# Editing an antibody Fv against a bacterial DUF1064 protein

The starting design was a 223-residue antibody Fv directed at a bacterial DUF1064 domain-containing protein. All structures were computer models, and all binding effects were predicted from them rather than measured. Residues are numbered sequentially along each chain, not by an antibody convention.

Target sequence: MNKTEARYQSEVLEPAVAAGTYRSARFEAVKLRLADRTFYTPDFQVVNDETGEIELHEVKGYWEDDARVKIKVAAAQFPEFRFIAVQHKKGEWIREAF

Starting design: VH: QVQLQESGPGLVKPSETLSLTCTVSGFDVSHHAMHWVRQAPGKGLEWLGVIYYRGRTKYNTPFTSRLTISVDTSKNQFSLKLSSVTAADTAVYYCARENFFHLNHWGQGTLVTVSS VL: EIVLTQSPDFQSVTPKEKVTITCRASQSVKKSLHWYQQKPDQSPKLLIKHASYLHSGIPSRFSGSGSGTDFTLTINSLEAEDAATYYCQQVRNGRITFGQGTKLEIK

A model of the two together, with the target as the first chain:
């Protein structure tokens, strides 16, 4: 777990679990096969207690074009999950859903 | 920079359809839950509904028969249509973006008056 | 459906005073309760998220507390610019409700 992921966990995920809006948040709990010999491990599995959905959160320090493509591909193949990219901007964490 | 701007006619006749557009910039509307909220003059905030990134909507119960929220991802816009309006629908209408269960960015609002 | 009831509806306040506003939920919302400030002729502005977390750029004189059904917004040393209407907000099953509002005016 890098510093940016640890910061997201402590500033957002732990408070949301304590608040009861998330039931759980687990680091690298799911590894997805996108294609033959192509895998994607989102940073966090989050169970959203408000929706009952399993969300897969990807923490981005800097947004690269290939990272966005990978999330979009994963979201199209695994509709049972909600894919979330998160980025720290101007003092807050911003989520994008795919 | 994140910006939201409501637009539409300021005057609508009773029984007609109120139609508003929220134009957004600094983000892609298709990746966020987007909300409509209104405020009658001198009154509190009233939530109208939400559209999620895959087009699923939820509406406040009193509006389920009259309200349609839709998104146009090619124009980076989402819209509100409220049919069969009366004077009770006179309000300032806000669009807002959700982030983690709260509304962290709001448009400036647009007043819509329902009058003959 | 969850009803949020704020108290008081209106309060006349003096600068430098400590001001407390309450929000009561008709059922538990745990800590999923947020606070907004609205100044005249402006859109609402997020203050406090998840009951107690200060939103970016909000002065530290604002604080929030509570869990379950009873929540409090506190302004520790009121400033003249804090004259506004304050709303609490919750979400359940994707549906938002707001409290009826608390208006603060400067004496």
């Amino acid at each position: 777990m890098n510093k940016t992921e640890a910061r997201y966990q402590s500033e957002v995920l732990e408070p949301a679990v304590a608040a009861g809006t998330y039931r759980s948040a687990r680091f690298e709990a799911v590894k997805l096969r996108l294609a033959d010999r192509t895998f994607y491990t989102p940073d966090f599995q989050v169970v959203n207690d408000e929706t009952g959905e399993i969300e897969l959160h990807e923490v981005k320090g800097y947004w690269e074009d290939d990272a966005r493509v990978k999330i979009k591909v994963a979201a199209a193949q695994f509709p049972e999950f909600r894919f979330i990219a998160v980025q720290h901007k101007k003092g807050e964490w911003i989520r994008e859903a795919f | 920079q994140v910006q939201l701007q409501e637009s539409g006619p300021g005057l609508v006749k009773p029984s007609e359809t109120l139609s508003l557009t929220c134009t957004v910039s600094g983000f892609d509307v298709s990746h966020h839950a987007m909300h409509w909220v209104r405020q009658a003059p001198g009154k509190g905030l009233e939530w109208l509904g939400v559209i999620y990134y895959r087009g699923r909507t939820k509406y406040n119960t009193p509006f389920t028969s009259r309200l349609t929220i839709s998104v146009d991802t090619s124009k980076n816009q989402f819209s509100l249509k409220l049919s069969s309006v009366t004077a009770a629908d006179t309000a300032v209408y806000y669009c807002a973006r959700e982030n983690f269960f709260h509304l962290n960015h709001w448009g400036q609002g647009t007043l819509v008056t329902v009058s003959s | 459906e969850i009803v949020l009831t704020q108290s008081p509806d209106f309060q006349s306040v003096t600068p430098k005073e400590k001001v407390t506003i309450t929000c009561r939920a008709s059922q538990s919302v745990k800590k999923s309760l947020h606070w907004y400030q609205q100044k005249p002729d402006q859109s609402p502005k997020l203050l406090i998220k998840h009951a107690s977390y200060l939103h970016s750029g909000i002065p530290s004189r604002f604080s929030g507390s509570g869990s379950g059904t009873d929540f409090t917004l506190t302004i520790n040393s009121l400033e003249a610019e804090d004259a506004a209407t304050y709303y609490c907000q919750q979400v359940r099953n994707g549906r938002i409700t707001f409290g009826q509002g608390t208006k603060l005016e400067i004496k």

The heavy chain lay along the target's C-terminal strand, where heavy-chain H31, H32 and N99 hydrogen-bonded to the backbone between target W93 and A97. In CDR-H3, heavy-chain F100 rested against target Y8, V12, W93 and R95, and heavy-chain F101 against target T21, Y22, N48 and E50. In CDR-H2, heavy-chain Y53 and R54 sat by target R82. The light chain reached the region of target P15 to G20, and light-chain K30 formed a salt bridge with target D49. This design was the first parent sequence.

## 1. Heavy-chain H31→R

With H31→R introduced in CDR-H1, the predicted affinity held steady. Like histidine, arginine lay against target E96 and F98 and hydrogen-bonded to the backbone of target A97. It also brought positive charge near target R68 and K72, while light-chain K31 lost its backbone hydrogen bond to target A19. The parent sequence was unchanged.

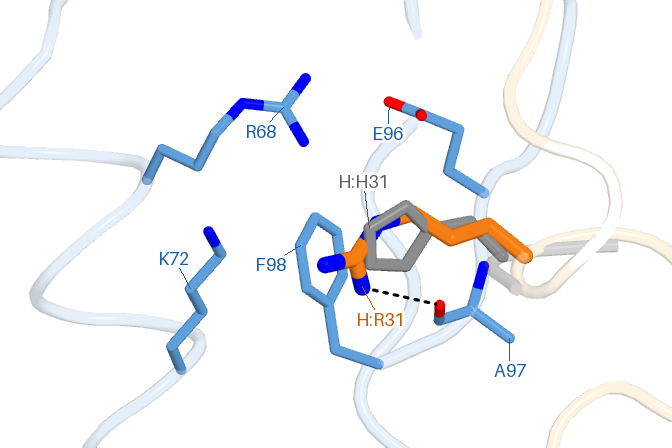
Heavy-chain H31→R, with the old side chain in gray, the new one in orange, and target R68, K72, E96, A97 and F98 in blue. Each close-up shows one of several predicted models, with close polar atoms joined by dashes; only those that persist from model to model count as bonds in the text.

## 2. Heavy-chain H31→D

For H31→D, the prediction was that binding fell sharply. The mutant could not be placed reliably on the target, so its contacts were unknown. The short, charged aspartate may have been a poor substitute for a ring lying against acidic target E96 and aromatic F98. The edit was dropped.

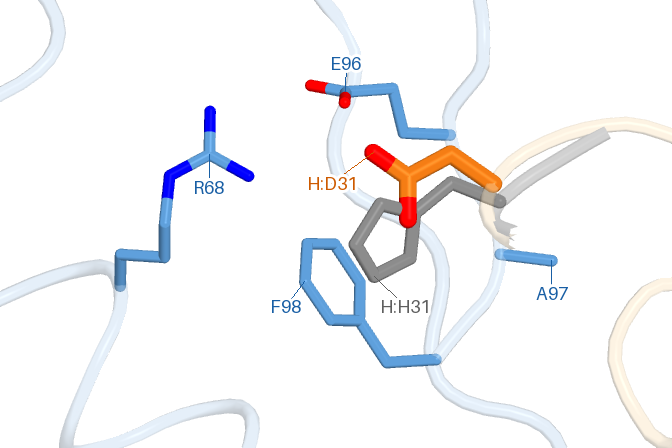
Heavy-chain H31→D, laid onto the parent's pose, with target R68, E96, A97 and F98.

## 3. Heavy-chain H31→V

Carrying H31→V, the modelled complex appeared less stable than that of the parent sequence. Valine touched target E96 and A97 and preserved the backbone-to-backbone bond, but lost the contact with target F98 and the additional hydrogen bond to A97. A short, nonpolar side chain probably could supply neither, and histidine stayed.

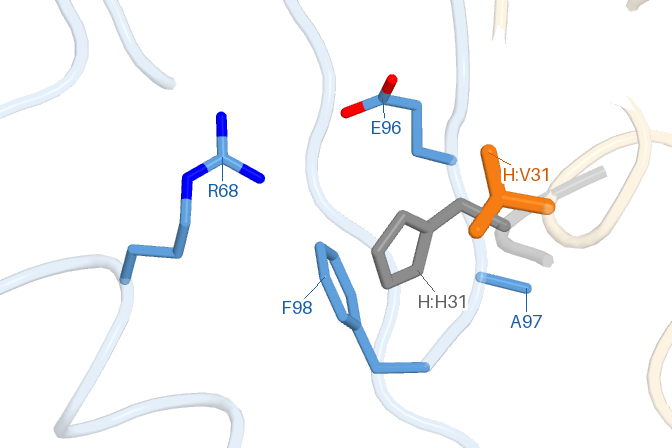
Heavy-chain H31→V beside target R68, E96, A97 and F98.

## 4. Heavy-chain H31→I

With H31→I installed, the Fv was predicted to be a far inferior binder. No dependable binding arrangement emerged, and the edit was discarded. Isoleucine shares valine's nonpolar, β-branched character, which may suit this site poorly, but there were no contacts to explain its larger penalty.

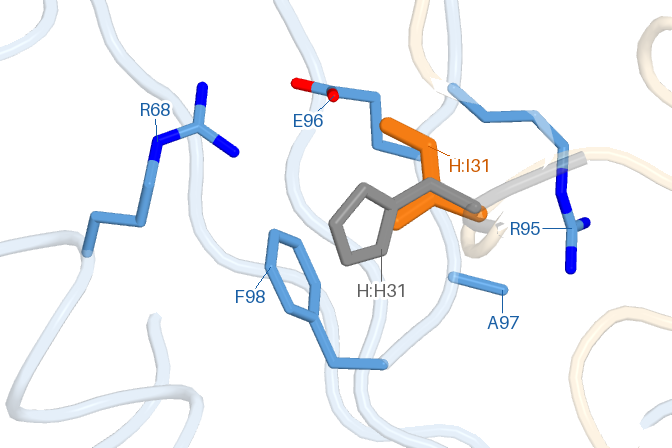
Heavy-chain H31→I, overlaid on the parent's pose, with target R68 and R95 to F98.

## 5. Heavy-chain F100→L

The F100→L mutant was predicted to bind much more weakly. Leucine still met target V12, W93 and R95 but no longer reached Y8. Other contacts lapsed too: heavy-chain H31 with target F98, heavy-chain N99 with target I94, and heavy-chain F101 with target N48. CDR-H2 gained contacts with target T51, E53 and P79, evidently too little to compensate. The aromatic ring may have helped seat the surrounding loops, and it was retained.

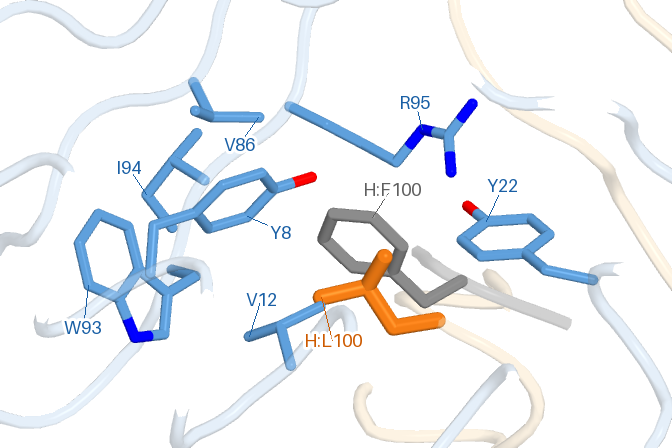
Heavy-chain F100→L among target Y8, V12, Y22, W93 and R95.

## 6. Heavy-chain F100→D

With F100→D introduced, the computed affinity fell. Aspartate exchanged the ring's packing for a hydrogen bond to target Y22, and heavy-chain N99 again lost target I94. Heavy-chain H31 gained packing against target A97, and light-chain G94 a backbone hydrogen bond to target E50. These gains may explain why aspartate cost less than the seemingly conservative leucine. Phenylalanine remained.

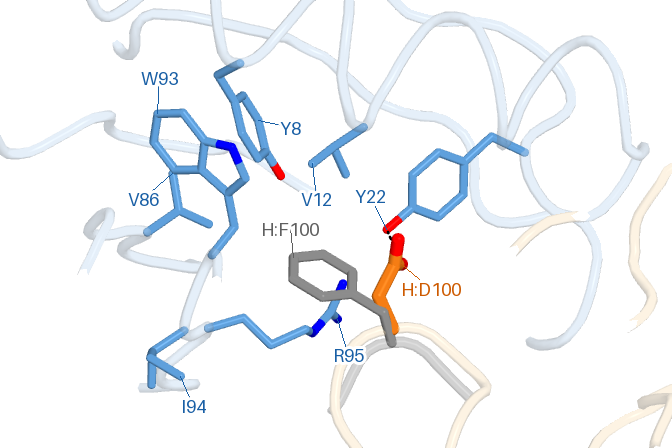
Heavy-chain F100→D among target Y8, V12, Y22, W93 and R95.

## 7. Heavy-chain H31→I and N99→G

For H31→I combined with N99→G, predicted binding was far down, and the model settled on no trustworthy placement. In the parent sequence, heavy-chain N99 had bonded to the backbone of target W93 and R95 and touched I94. Glycine has no side chain for such work, but H31→I alone had been very damaging, so glycine's share was unknown. Neither edit was kept.

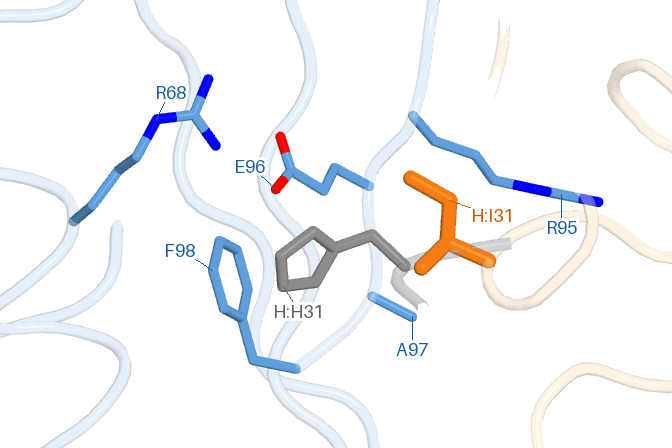
The heavy-chain H31→I edit of this mutant, with target R68 and R95 to F98.

## 8. Heavy-chain H31→D and R54→D

Carrying H31→D and R54→D, the modelled complex appeared far less stable, and its geometry was uncertain. The second edit removed a positive charge that had been near target R82, which in principle should ease repulsion. Any such effect could have been hidden by H31→D, already very costly alone. The pair was rejected.

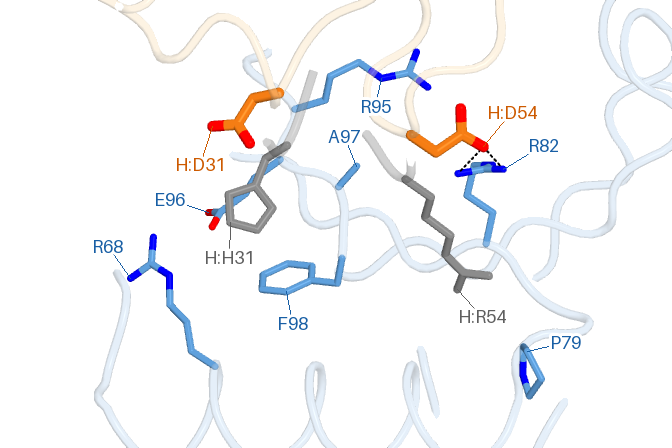
Heavy-chain H31→D and R54→D with target R68, P79, R82 and R95 to F98.

## 9. Heavy-chain S30→G

With S30→G installed, the Fv was predicted to be an equivalent binder. Serine and glycine each only grazed target A97, suggesting that this CDR-H1 side chain contributed little, unlike its histidine neighbour. The parent sequence kept serine.

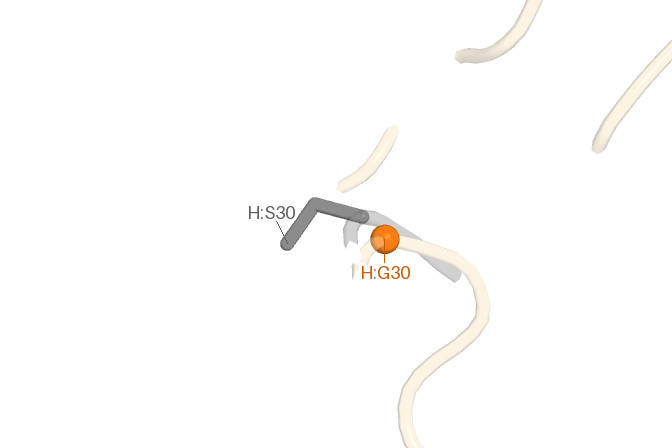
Heavy-chain S30→G, with no target residue near enough to be drawn.

## 10. Heavy-chain Y52→R

The Y52→R mutant was predicted to bind better, and it became the parent sequence. Neither residue made a persistent target contact from this CDR-H2 position, and light-chain K31 lost its backbone hydrogen bond to target A19. The contacts did not explain the gain.

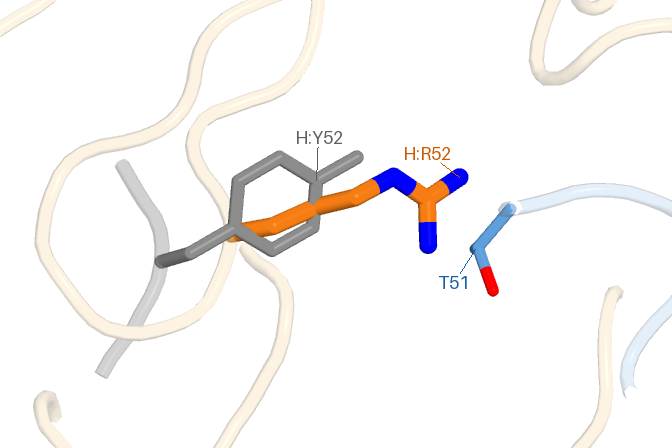
Heavy-chain Y52→R with target T51.

## 11. Heavy-chain H31→I and N99→E

With H31→I and N99→E introduced, the predicted affinity dropped steeply, and neither was carried forward. Once more, a mutant containing H31→I had no reliable position on the target. Glutamate's side chain cannot donate hydrogen bonds to a backbone as asparagine's can, but its effect could not be separated from that of isoleucine.

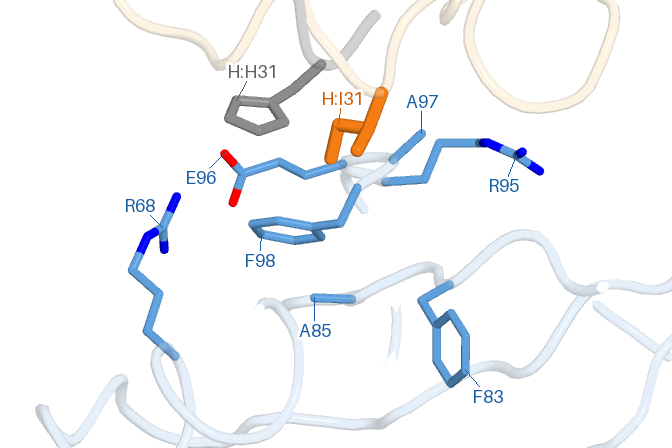
The heavy-chain H31→I edit of this mutant, laid onto the parent's pose, with target R68, F83, A85 and R95 to F98.

## 12. Heavy-chain R54→D

For R54→D, predicted binding was up. Arginine had faced the like charge of target R82, whereas aspartate formed a salt bridge with it. Heavy-chain R52 now also bridged to target E53. Each binder residue still had a like charge nearby, but matching the target's acid and base with a complementary pair apparently outweighed that cost. The edit joined Y52→R in the parent sequence. Its earlier appearance alongside H31→D had thus been a poor guide to its value here.

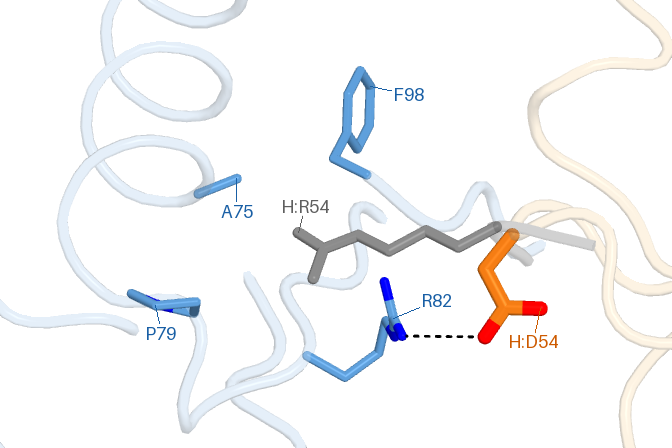
Heavy-chain R54→D with target A75, P79, R82 and F98.

## 13. Heavy-chain H102→P and light-chain V91→G

Carrying heavy-chain H102→P and light-chain V91→G, the modelled complex appeared much less stable than its parent. Before and after, the heavy-chain position had no lasting target contact, and the light-chain position merely brushed target E50. Elsewhere, heavy-chain H31 lost its backbone pairing with target A97 and its contact with F98, and heavy-chain H32 lost its hydrogen bond to target R95. New contacts with target P15, E92 and R95 did not make up the loss. Proline may have distorted CDR-H3, although neither edit was tested alone. The mutant was discarded.

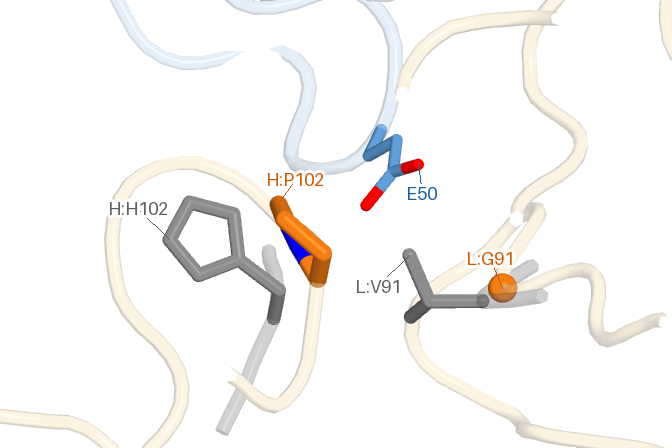
Light-chain V91→G and heavy-chain H102→P with target E50.

## 14. Light-chain S32→V and V91→G

With S32→V and V91→G installed, the Fv was predicted to be a superior binder, and both entered the parent sequence. In CDR-L1, serine had skimmed target A19 and T21, and valine skimmed only T21. The CDR-L3 position remained in marginal contact with target E50. However, light-chain K30 and R92 gained salt bridges to target E50, with R92 also lying against it. Meanwhile heavy-chain F100 lost target Y8, and heavy-chain F101 lost target N48.

The edits probably acted indirectly, letting basic residues gather around target E50, and neither could be credited alone. That V91→G was tolerated here cast further suspicion on the preceding mutant's proline.

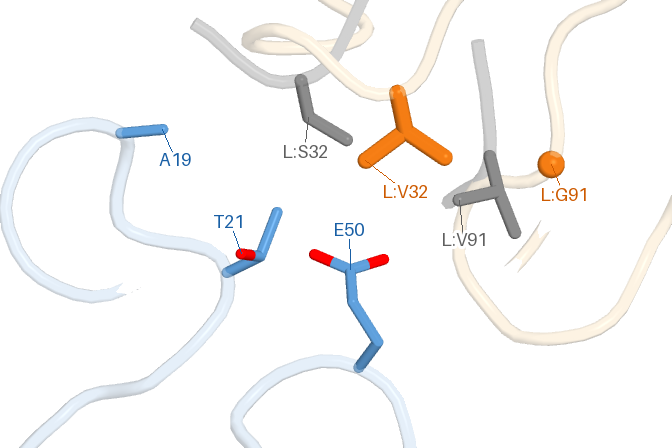
Light-chain S32→V and V91→G with target A19, T21 and E50.

## 15. Heavy-chain R52→I

The R52→I mutant was predicted to bind less well. Isoleucine made no sustained target contact, giving up the salt bridge to target E53 along with the repulsion from R82. Heavy-chain H31 also traded a hydrogen bond to target A97 for one to E96. The result suggested that the salt bridge was worth more than the repulsion cost, and arginine stayed.

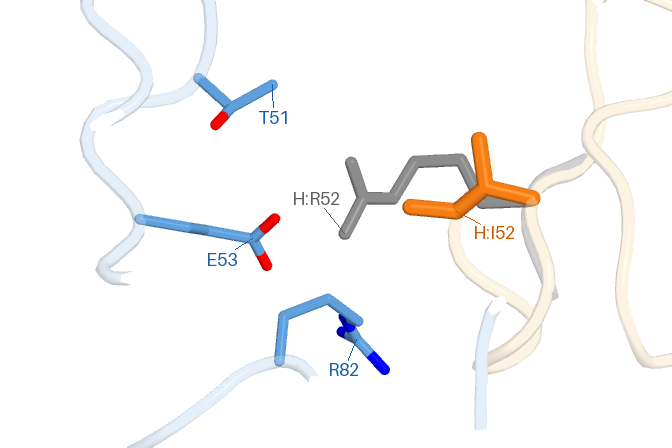
Heavy-chain R52→I with target T51, E53 and R82.

## The resulting design

The best design was mutant 14, carrying heavy-chain Y52→R and R54→D and light-chain S32→V and V91→G. It was predicted to bind far better than the starting design, with a confidently modelled interface.

Final sequence: VH: QVQLQESGPGLVKPSETLSLTCTVSGFDVSHHAMHWVRQAPGKGLEWLGVIRYDGRTKYNTPFTSRLTISVDTSKNQFSLKLSSVTAADTAVYYCARENFFHLNHWGQGTLVTVSS VL: EIVLTQSPDFQSVTPKEKVTITCRASQSVKKVLHWYQQKPDQSPKLLIKHASYLHSGIPSRFSGSGSGTDFTLTINSLEAEDAATYYCQQGRNGRITFGQGTKLEIK

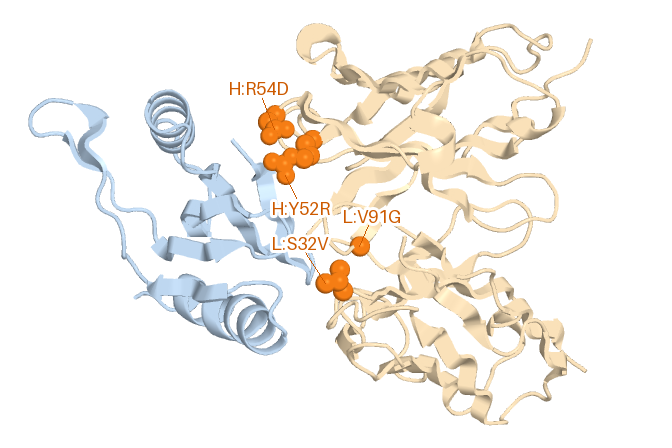
The whole final complex, with the target in pale blue, the binder in pale orange, and side chains that differ from the start as orange spheres.

The predictions favored a binder that held the target's C-terminal strand through backbone-directed hydrogen bonds from heavy-chain H31, H32 and N99, although the last two were never varied alone. Heavy-chain position 31 appeared to need a polar side chain able to reach target F98, either histidine or arginine. Heavy-chain position 100 did best with phenylalanine against target V12, W93 and R95.

Around that core, they favored complementary charges: heavy-chain R52 and D54 opposite target E53 and R82, and light-chain K30 and R92 at the target's acidic D49–E50 loop, accompanied by light-chain V32 and G91. They disfavored aspartate, valine or isoleucine at heavy-chain 31, leucine or aspartate at heavy-chain 100, isoleucine at heavy-chain 52 and, less certainly, proline at heavy-chain 102.